# Editing a minibinder against a Streptomyces antitoxin

The binder covers a largely hydrophobic stretch of helices and exposed strand edges, bordered by arginines. This surface belongs to a type II toxin-antitoxin system prevent-host-death family antitoxin from Streptomyces. Every structure and binding effect here is a computer prediction, and none is measured.

Target sequence: MTAPKIEHEERIADVRNSFADAVGRARYSDETTVLTSRGKRVAVIVSLDFYERALAALGENRVLVDSES

Starting binder, 93 residues: MITIKFEDLELEIEKIEEHEEEIDNDENFVLTEYRIRTKDGKTLGEFFVAYDKKTKSSTVVVFIFTKTPDGKKIIILPLYKNGKLRLYIFYLN

This is the structural model for those sequences.
């Protein structure tokens, strides 16, 4: 587990209106935005760099599924 | 509608909404919202994919924490890469 970085918290219903800010914070300042729904934490917006580290750490248990229509 | 198989589950991924935003002065960013549900209609959650319009690849990732219908905790990590939606699904134990 890495040390927590700056975390912002927004309701998932509200994030659409501020998503560009959340993306910018993740890209340029490595800041995390936690999304909530009805008081529960349900998602996290993170930098791509953090994502790649998470994938590497989870690699042995992952299941990759490609999209098909 | 996108259909995927995850073990014994057939999952349907439906695009709910999509719009284009400018993140800084010279980048256009596409934000797409999806709903993922089982084939019998049980919603597992919603997720966002944000990607650069030029590269058709994600610049940030939204992790989704949910459960399978039989109660197992999972993380879904969606990523748009080279014009394709990819999902990594992991069990939390």
């Amino acid at each position: 587990m890495t040390a927590p970085k700056i975390e912002h918290e927004e309701r998932i219903a509200d994030v659409r209106n501020s998503f560009a800010d959340a993306v910018g914070r993740a890209r340029y300042s490595d800041e995390t935005t936690v999304l909530t729904s009805r008081g529960k934490r349900v998602a996290v917006i993170v930098s791509l760099d953090f994502y790649e580290r998470a994938l590497a750490a989870l690699g042995e248990n992952r299941v990759l599924v490609d999209s098909e229509s | 509608m996108i259909t995927i198989k995850f073990e014994d589950l057939e999952l349907e991924i439906e695009k709910i909404e999509e719009h284009e935003e400018e993140i800084d002065n010279d980048e256009n960013f596409v934000l797409t919202e999806y709903r993922i549900r089982t084939k019998d209609g049980k919603t597992l959650g919603e997720f966002f994919v944000a990607y650069d319009k030029k590269t058709k690849s994600s610049t940030v990732v939204v992790f989704i924490f949910t459960k399978t219908p039989d109660g197992k905790k999972i993380i879904i990590l969606p990523l748009y890469k080279n014009g394709k939606l990819r999902l990594y699904i992991f069990y939390l134990n």

Each mutant is built from and compared with the parent, meaning the best design so far. Edits always refer to binder residues.

## F29L, F48I, V61G

True or false: this mutant is predicted to outperform the parent.

Result: True, and it becomes the parent. Binder L29 keeps target V23 but lets go of F19, while binder I48 shifts from target I12 and V15 onto F19. G61 gives up packing on target Y51 but retains the backbone hydrogen bond to V46. Smaller side chains may let the surfaces settle together, though no edit is isolated.

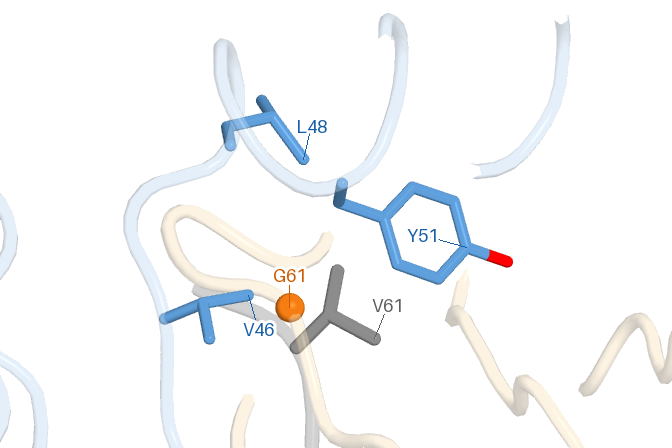
V61G beside target V46, L48 and Y51, with the old side chain gray, the new one orange and target residues blue. Dashes in these pictures mark polar contacts in a single prediction; only those that persist from model to model count as bonds in the text.

## T59H

How does T59H change predicted binding?

Result: It boosts it, and the edit is kept. Threonine in this loop only packs against target R27. Histidine, whose ring nitrogen can accept a hydrogen bond, both packs and bonds to it, a plausible source of the gain.

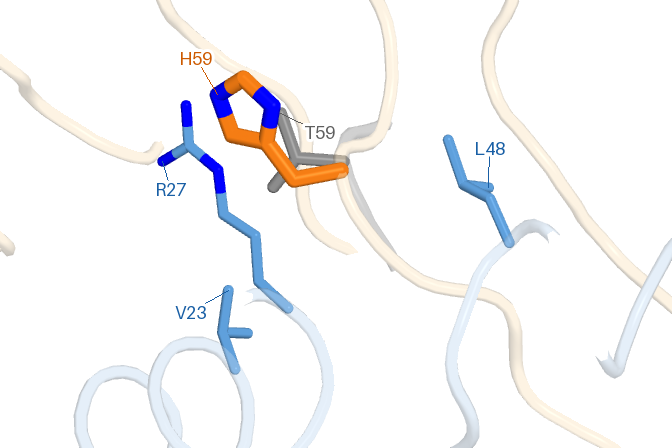
T59H with target V23, R27 and L48.

## I23F

Does the I23F mutant bind more tightly than the parent in the model?

Result: No, modelled binding is weaker, so the parent stays. Phenylalanine on strand 2 adds target V23 to isoleucine's contact with A20, but binder I48, V60 and F65 lose packing elsewhere. The ring may unsettle the surrounding fit.

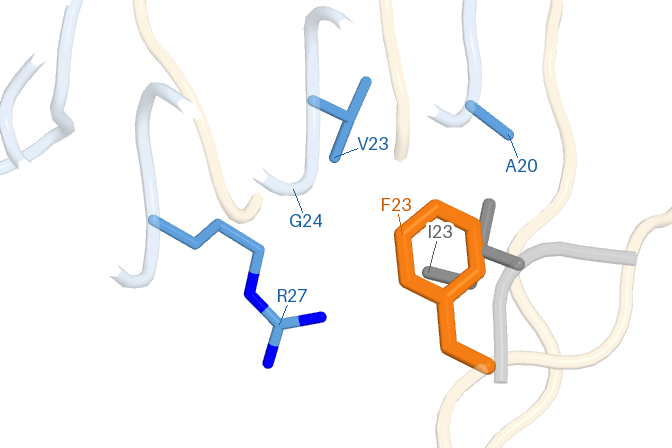
I23F with target A20, V23, G24 and R27.

## F6I, I23F, L31V, F90I

Statement: these edits would impair predicted recognition of the target. True?

Result: Not true; predicted recognition improves, and all are carried forward. Binder F23 now spreads over target A20, V23, G24, R27 and Y28, although binder H59 loses its hydrogen bond. I6 picks up target V63, V31 keeps F19, and I90 holds L58 while trading L55 and N61 for R62. Since I23F alone does worse, its smaller companions may help accommodate the ring.

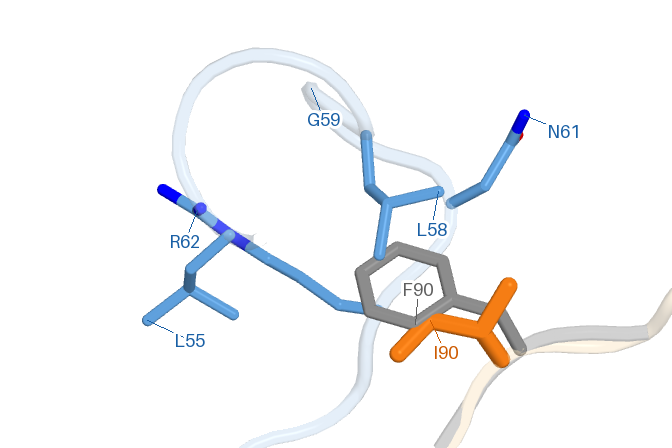
F90I with target L55, L58, N61 and R62.

## P78A

Could P78A raise the binder's predicted affinity?

Result: No, it likely stays level, and the parent stands. Proline and alanine on strand 6 both merely graze target Y51. Binder L77 and L79 shed contacts with target Y51 and L48, at no evident cost.

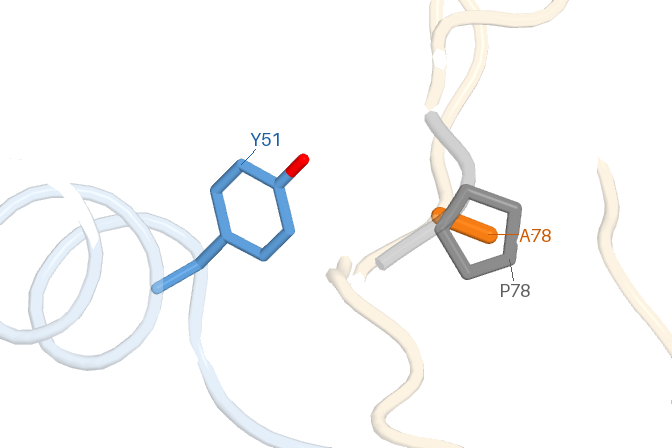
P78A beside target Y51.

## F63I, I64H, P78I

True or false: this mutant is expected to bind better than the parent.

Result: False; it fares far worse, with no reliable pose, and is dropped. In the parent, F63 on strand 5 lies against target V46, F50, Y51 and A54, while binder I64 and P78 make only glancing contact. Losing the aromatic ring is a plausible cause, but polar histidine could also disturb the strand.

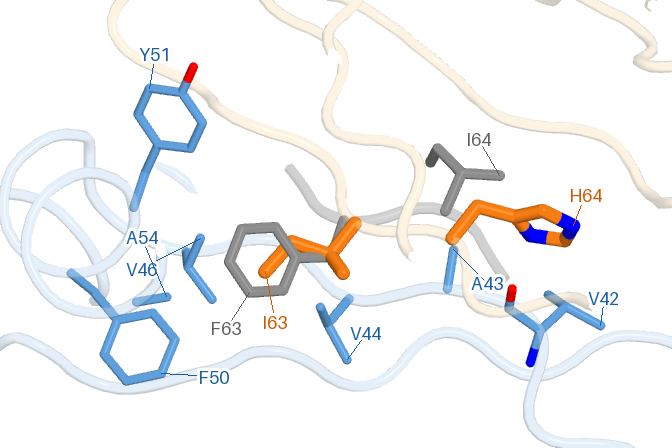
F63I and I64H with target V42, V44, V46, F50 and Y51.

## L85A

What does L85A do to computed binding?

Result: It erodes it, so leucine stays. Alanine on strand 7 keeps a hydrogen bond to target S67 but loses the backbone-to-backbone pairing with it. Alanine favors strands less than leucine does, which may loosen this edge.

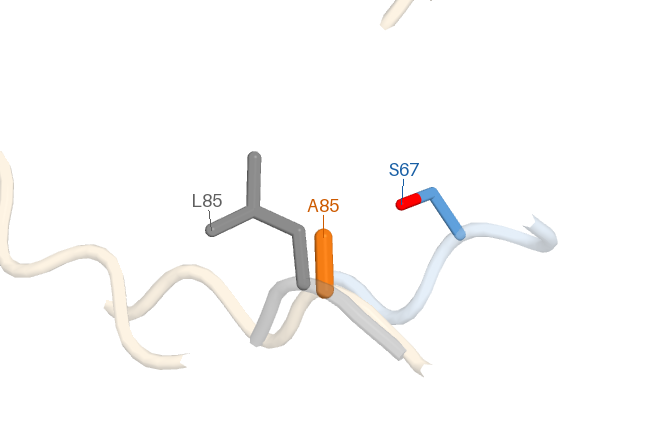
L85A beside target S67.

## E21D, F63Y, F65L, K84N

Is this mutant predicted to grip the target more tightly than the parent?

Result: No, it is far weaker in the prediction, which cannot place it confidently, and it is discarded. In the parent, E21 bonds to the backbone of target S18, F19 and A20, binder F65 covers target V42 to V44, and binder K84 touches target S67. Shortening these side chains, or adding a hydroxyl at F63's hydrophobic site, could each be responsible.

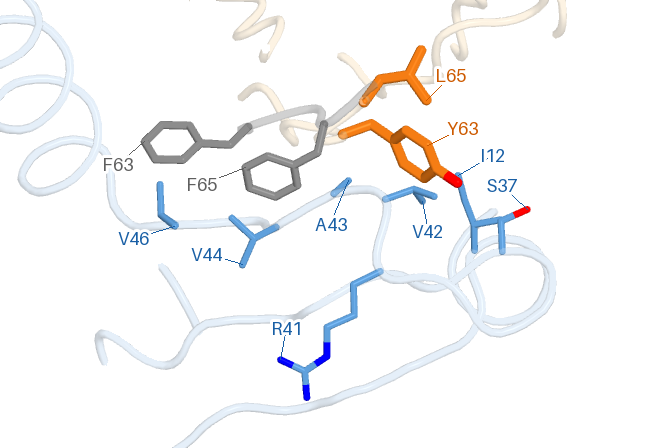
F63Y and F65L laid onto the parent's pose, with target V42, A43, V44 and V46.

## E21Q, P78A, Y80W, I90Q

Statement: this set would harm recognition in the model. True?

Result: Not true; modelled recognition improves, making this the parent. Binder Q21, able to donate and accept hydrogen bonds, engages the backbone of target R16, N17, F19 and A20. Q90 keeps isoleucine's packing on target L58 and R62, A78 still skims Y51, and W80 has no lasting contact. Binder L77 also reaches target L58. The gain cannot be assigned to one edit.

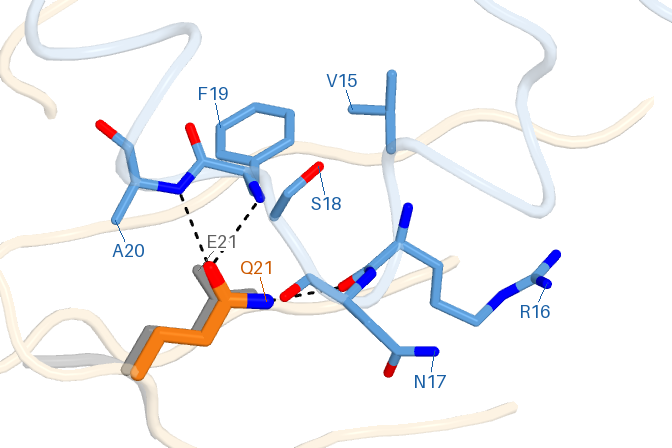
E21Q with target R16, N17, S18, F19 and A20.

## D24E, V62S, L77I, R86M

Could these edits strengthen predicted binding?

Result: No, they likely reduce it greatly; no dependable pose emerges, and the parent remains. Parent D24 hydrogen-bonds to target Y28, L77 rests on target Y51, L55 and L58, and R86 forms a salt bridge with target D66, which methionine cannot make. Serine also puts a polar group at binder position 62, near hydrophobic target residues. Any of these changes may contribute.

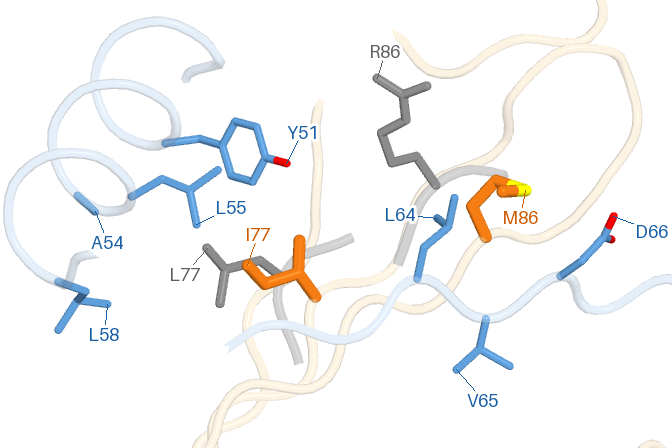
L77I and R86M with target Y51, L55, L58, L64 and D66.

## I4V, E46N, L85F, L87Y

True or false: this mutant would beat the parent in predicted binding.

Result: False, the two tie, and the parent is retained. Binder F85 moves its backbone pairing from target S67 to V65, and Y87 swaps backbone pairing for packing on V63 and V65. Binder V4 loses target V65, N46 stays marginal, and R86's salt bridge disappears. Gains and losses seem to cancel.

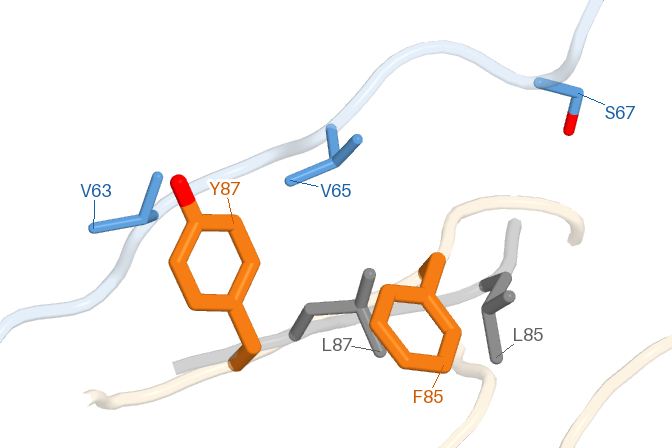
L87Y and L85F with target V63, V65 and S67.

## L77W

Briefly, how is L77W expected to affect binding?

Result: It weakens it, so the edit is not kept. Tryptophan retains leucine's contacts with target Y51, L55 and L58 and adds A54, but binder F63 loses A54. The bulky ring may crowd a neighbor already serving that patch.

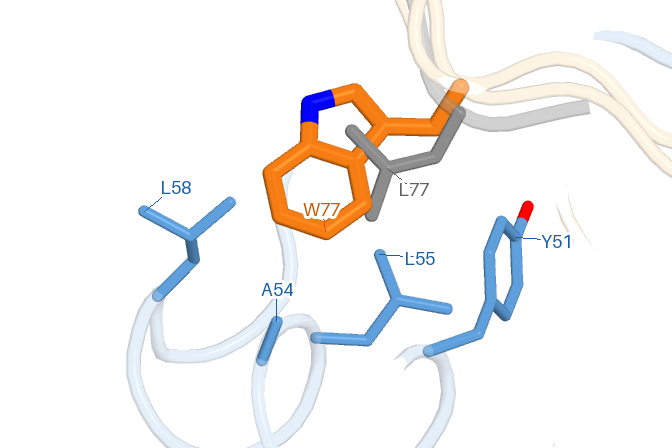
L77W with target Y51, A54, L55 and L58.

## M1L, I2M, Q21N, K84S

Does the model have this mutant binding more tightly than the parent?

Result: No; predicted binding is far weaker, without a credible pose, and the parent carries on. Parent M1 has no stable contact, while I2 and K84 touch target S67 and E68. Asparagine at binder position 21 may be too short to reach the target backbone, as aspartate may be earlier, but neither is tested alone.

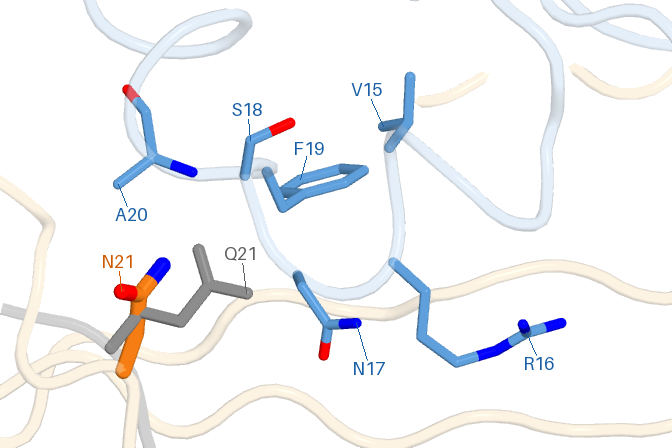
Q21N laid onto the parent's pose, with target R16, N17, F19 and A20.

## G45S, V49D, L79R

Statement: these edits would impair computed recognition. True?

Result: True, computed recognition suffers greatly, the pose becomes uncertain, and the mutant is dropped. Parent G45 has no regular contact, V49 brushes target F19, and L79 leans on target Y51. New charges at hydrophobic positions could upset either the interface or the binder's own fold.

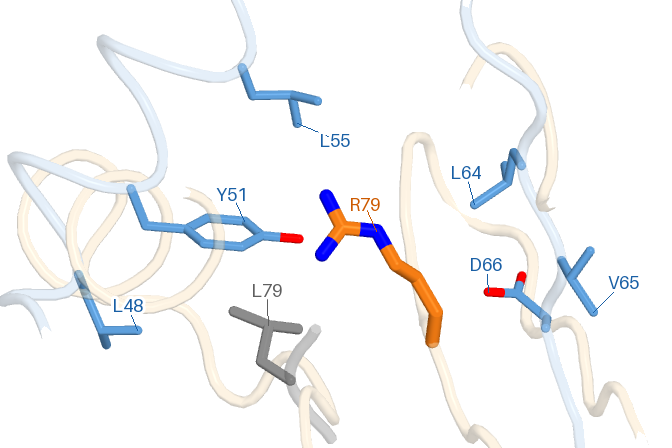
L79R laid onto the parent's pose, with target L48, Y51 and L55.

## Q21E

Could Q21E increase the expected affinity?

Result: No, it likely holds level, so glutamine stays. Glutamate bonds to the backbone of target S18, F19 and A20, giving up R16 and N17. These equally long side chains appear interchangeable here, suggesting that E21Q is not the main source of the earlier gain.

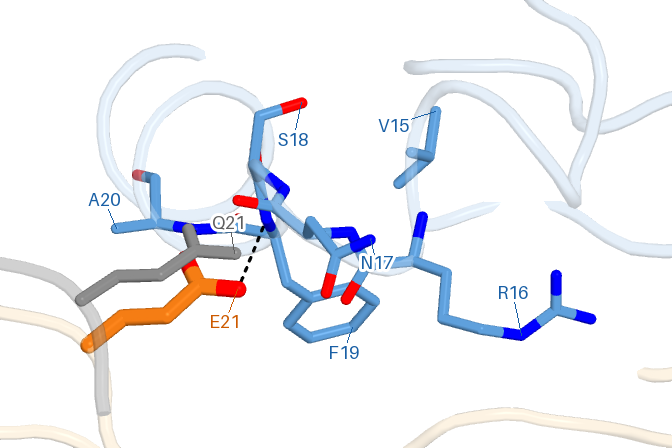
Q21E with target R16, N17, S18, F19 and A20.

## I6Y, V49F, H59Y, I64M

True or false: the prediction puts this mutant ahead of the parent.

Result: False, it falls far behind and is set aside. Binder Y6 gains target V63, Y59 adds V23 to the packing on R27, and F49 and M64 remain peripheral. The contacts do not explain the drop.

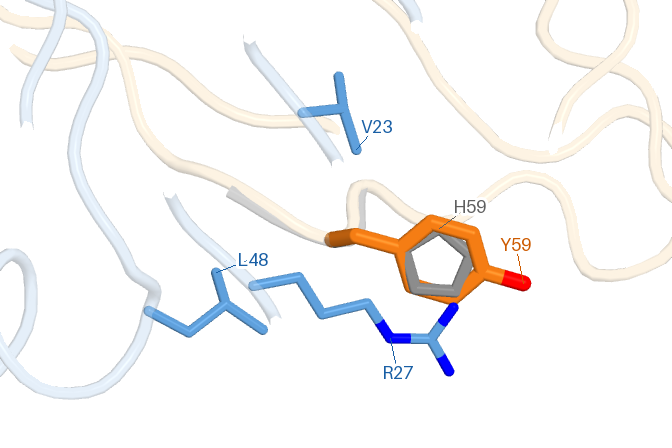
H59Y with target V23, R27 and L48.

## L79R

How does L79R alone alter modelled binding?

Result: It leaves it about as is, and the parent is unchanged. Arginine keeps target Y51, adds L48 and forms a salt bridge with E52, while binder R86 loses its bridge to target D66. This tolerance points to G45S, V49D or the combination as the earlier problem.

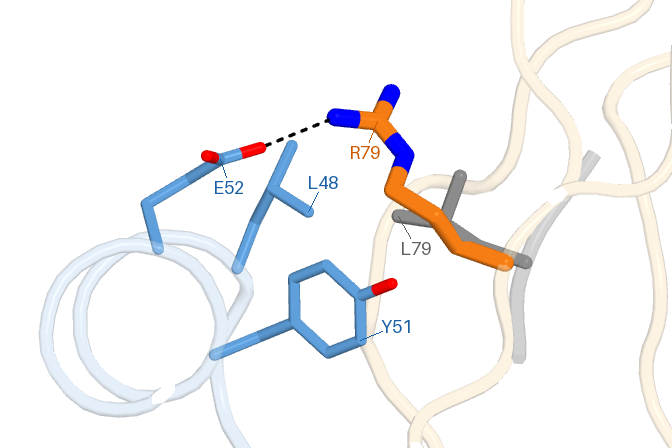
L79R with target L48, Y51 and E52.

## Q21E, F23E, Y88R

Is tighter binding than the parent's predicted for this mutant?

Result: No, predicted binding is weaker, and the edits are dropped. Binder E23 trades broad packing on the target helix for a salt bridge with R27. R88 keeps target L55 and bonds to the backbone of L58 and G59, but leaves R62 and L64. Because Q21E alone is neutral, losing one or both aromatic rings is the likelier cause.

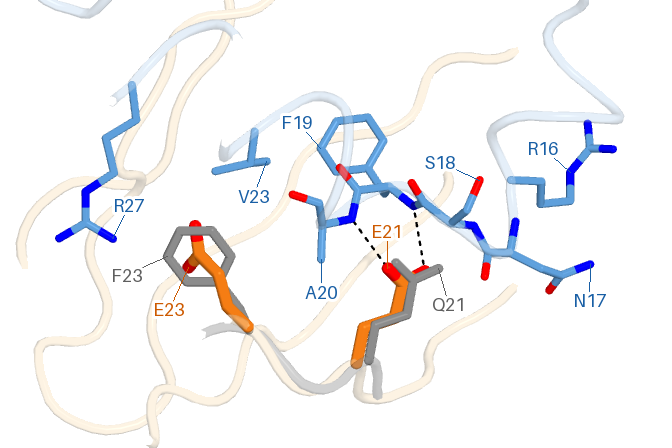
Q21E and F23E with target F19, A20, V23 and R27.

## D24N, I48H, A50L, V62A

Statement: this set would damage predicted recognition. True?

Result: True, predicted recognition drops sharply, no convincing pose forms, and the parent stays. Parent I48, A50 and, lightly, V62 all touch target F19, while D24 bonds to target Y28. Changing polarity and size together around F19 may spoil the fit, though the edits cannot be separated.

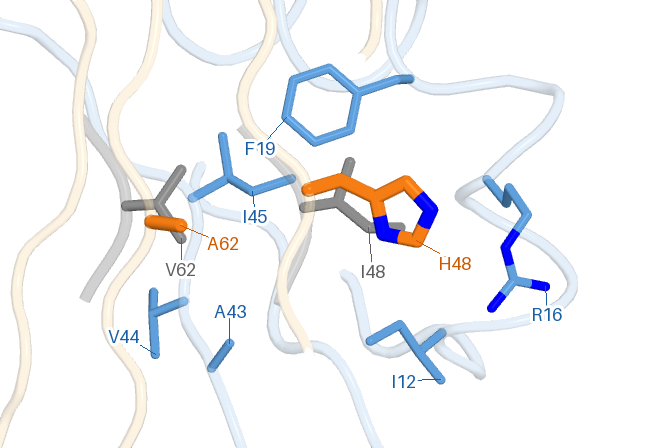
I48H and V62A laid onto the parent's pose, with target I12, R16, F19 and I45.

## What the target wants

The best design is the mutant that adds E21Q, P78A, Y80W and I90Q to the edits kept before it. It has a confidently modelled interface and is predicted to bind far better than the start.

Final sequence: MITIKIEDLELEIEKIEEHEQEFDNDENLVVTEYRIRTKDGKTLGEFIVAYDKKTKSSHVGVFIFTKTPDGKKIIILALWKNGKLRLYIQYLN

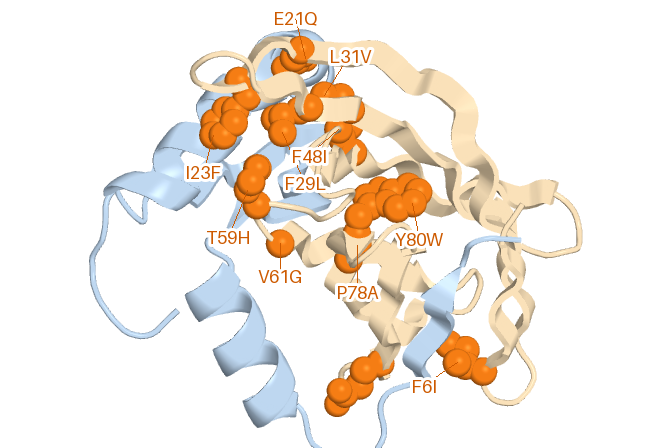
The final complex, with the target pale blue, the binder pale orange and side chains that differ from the start as orange spheres.

The predictions favor a binder that pairs with both exposed target strands: binder G61, F63 and F65 with target V46, V44 and V42, and binder L85, L87 and I89 with target S67, V65 and V63. Phenylalanines at binder 63 and 65 cover hydrophobic surface, with leucine at 77 and tyrosine at 88 against the helix carrying target L55.

Around target F19 and V23, they favor modest nonpolar side chains at binder 29, 31, 48 and 50, with phenylalanine at 23 only in suitable company. The polar border suits glutamine or glutamate at binder 21 and histidine at 59. Binder D24, E33 and R86 meet target Y28, R16 and D66.

The single edits argue against tryptophan at binder 77 and alanine at 85. More tentatively, avoid shortening position 21, replacing F63, or putting polar residues at 48, 49 and 62. An extra contact or salt bridge does not by itself improve predicted binding, and often comes with a loss elsewhere.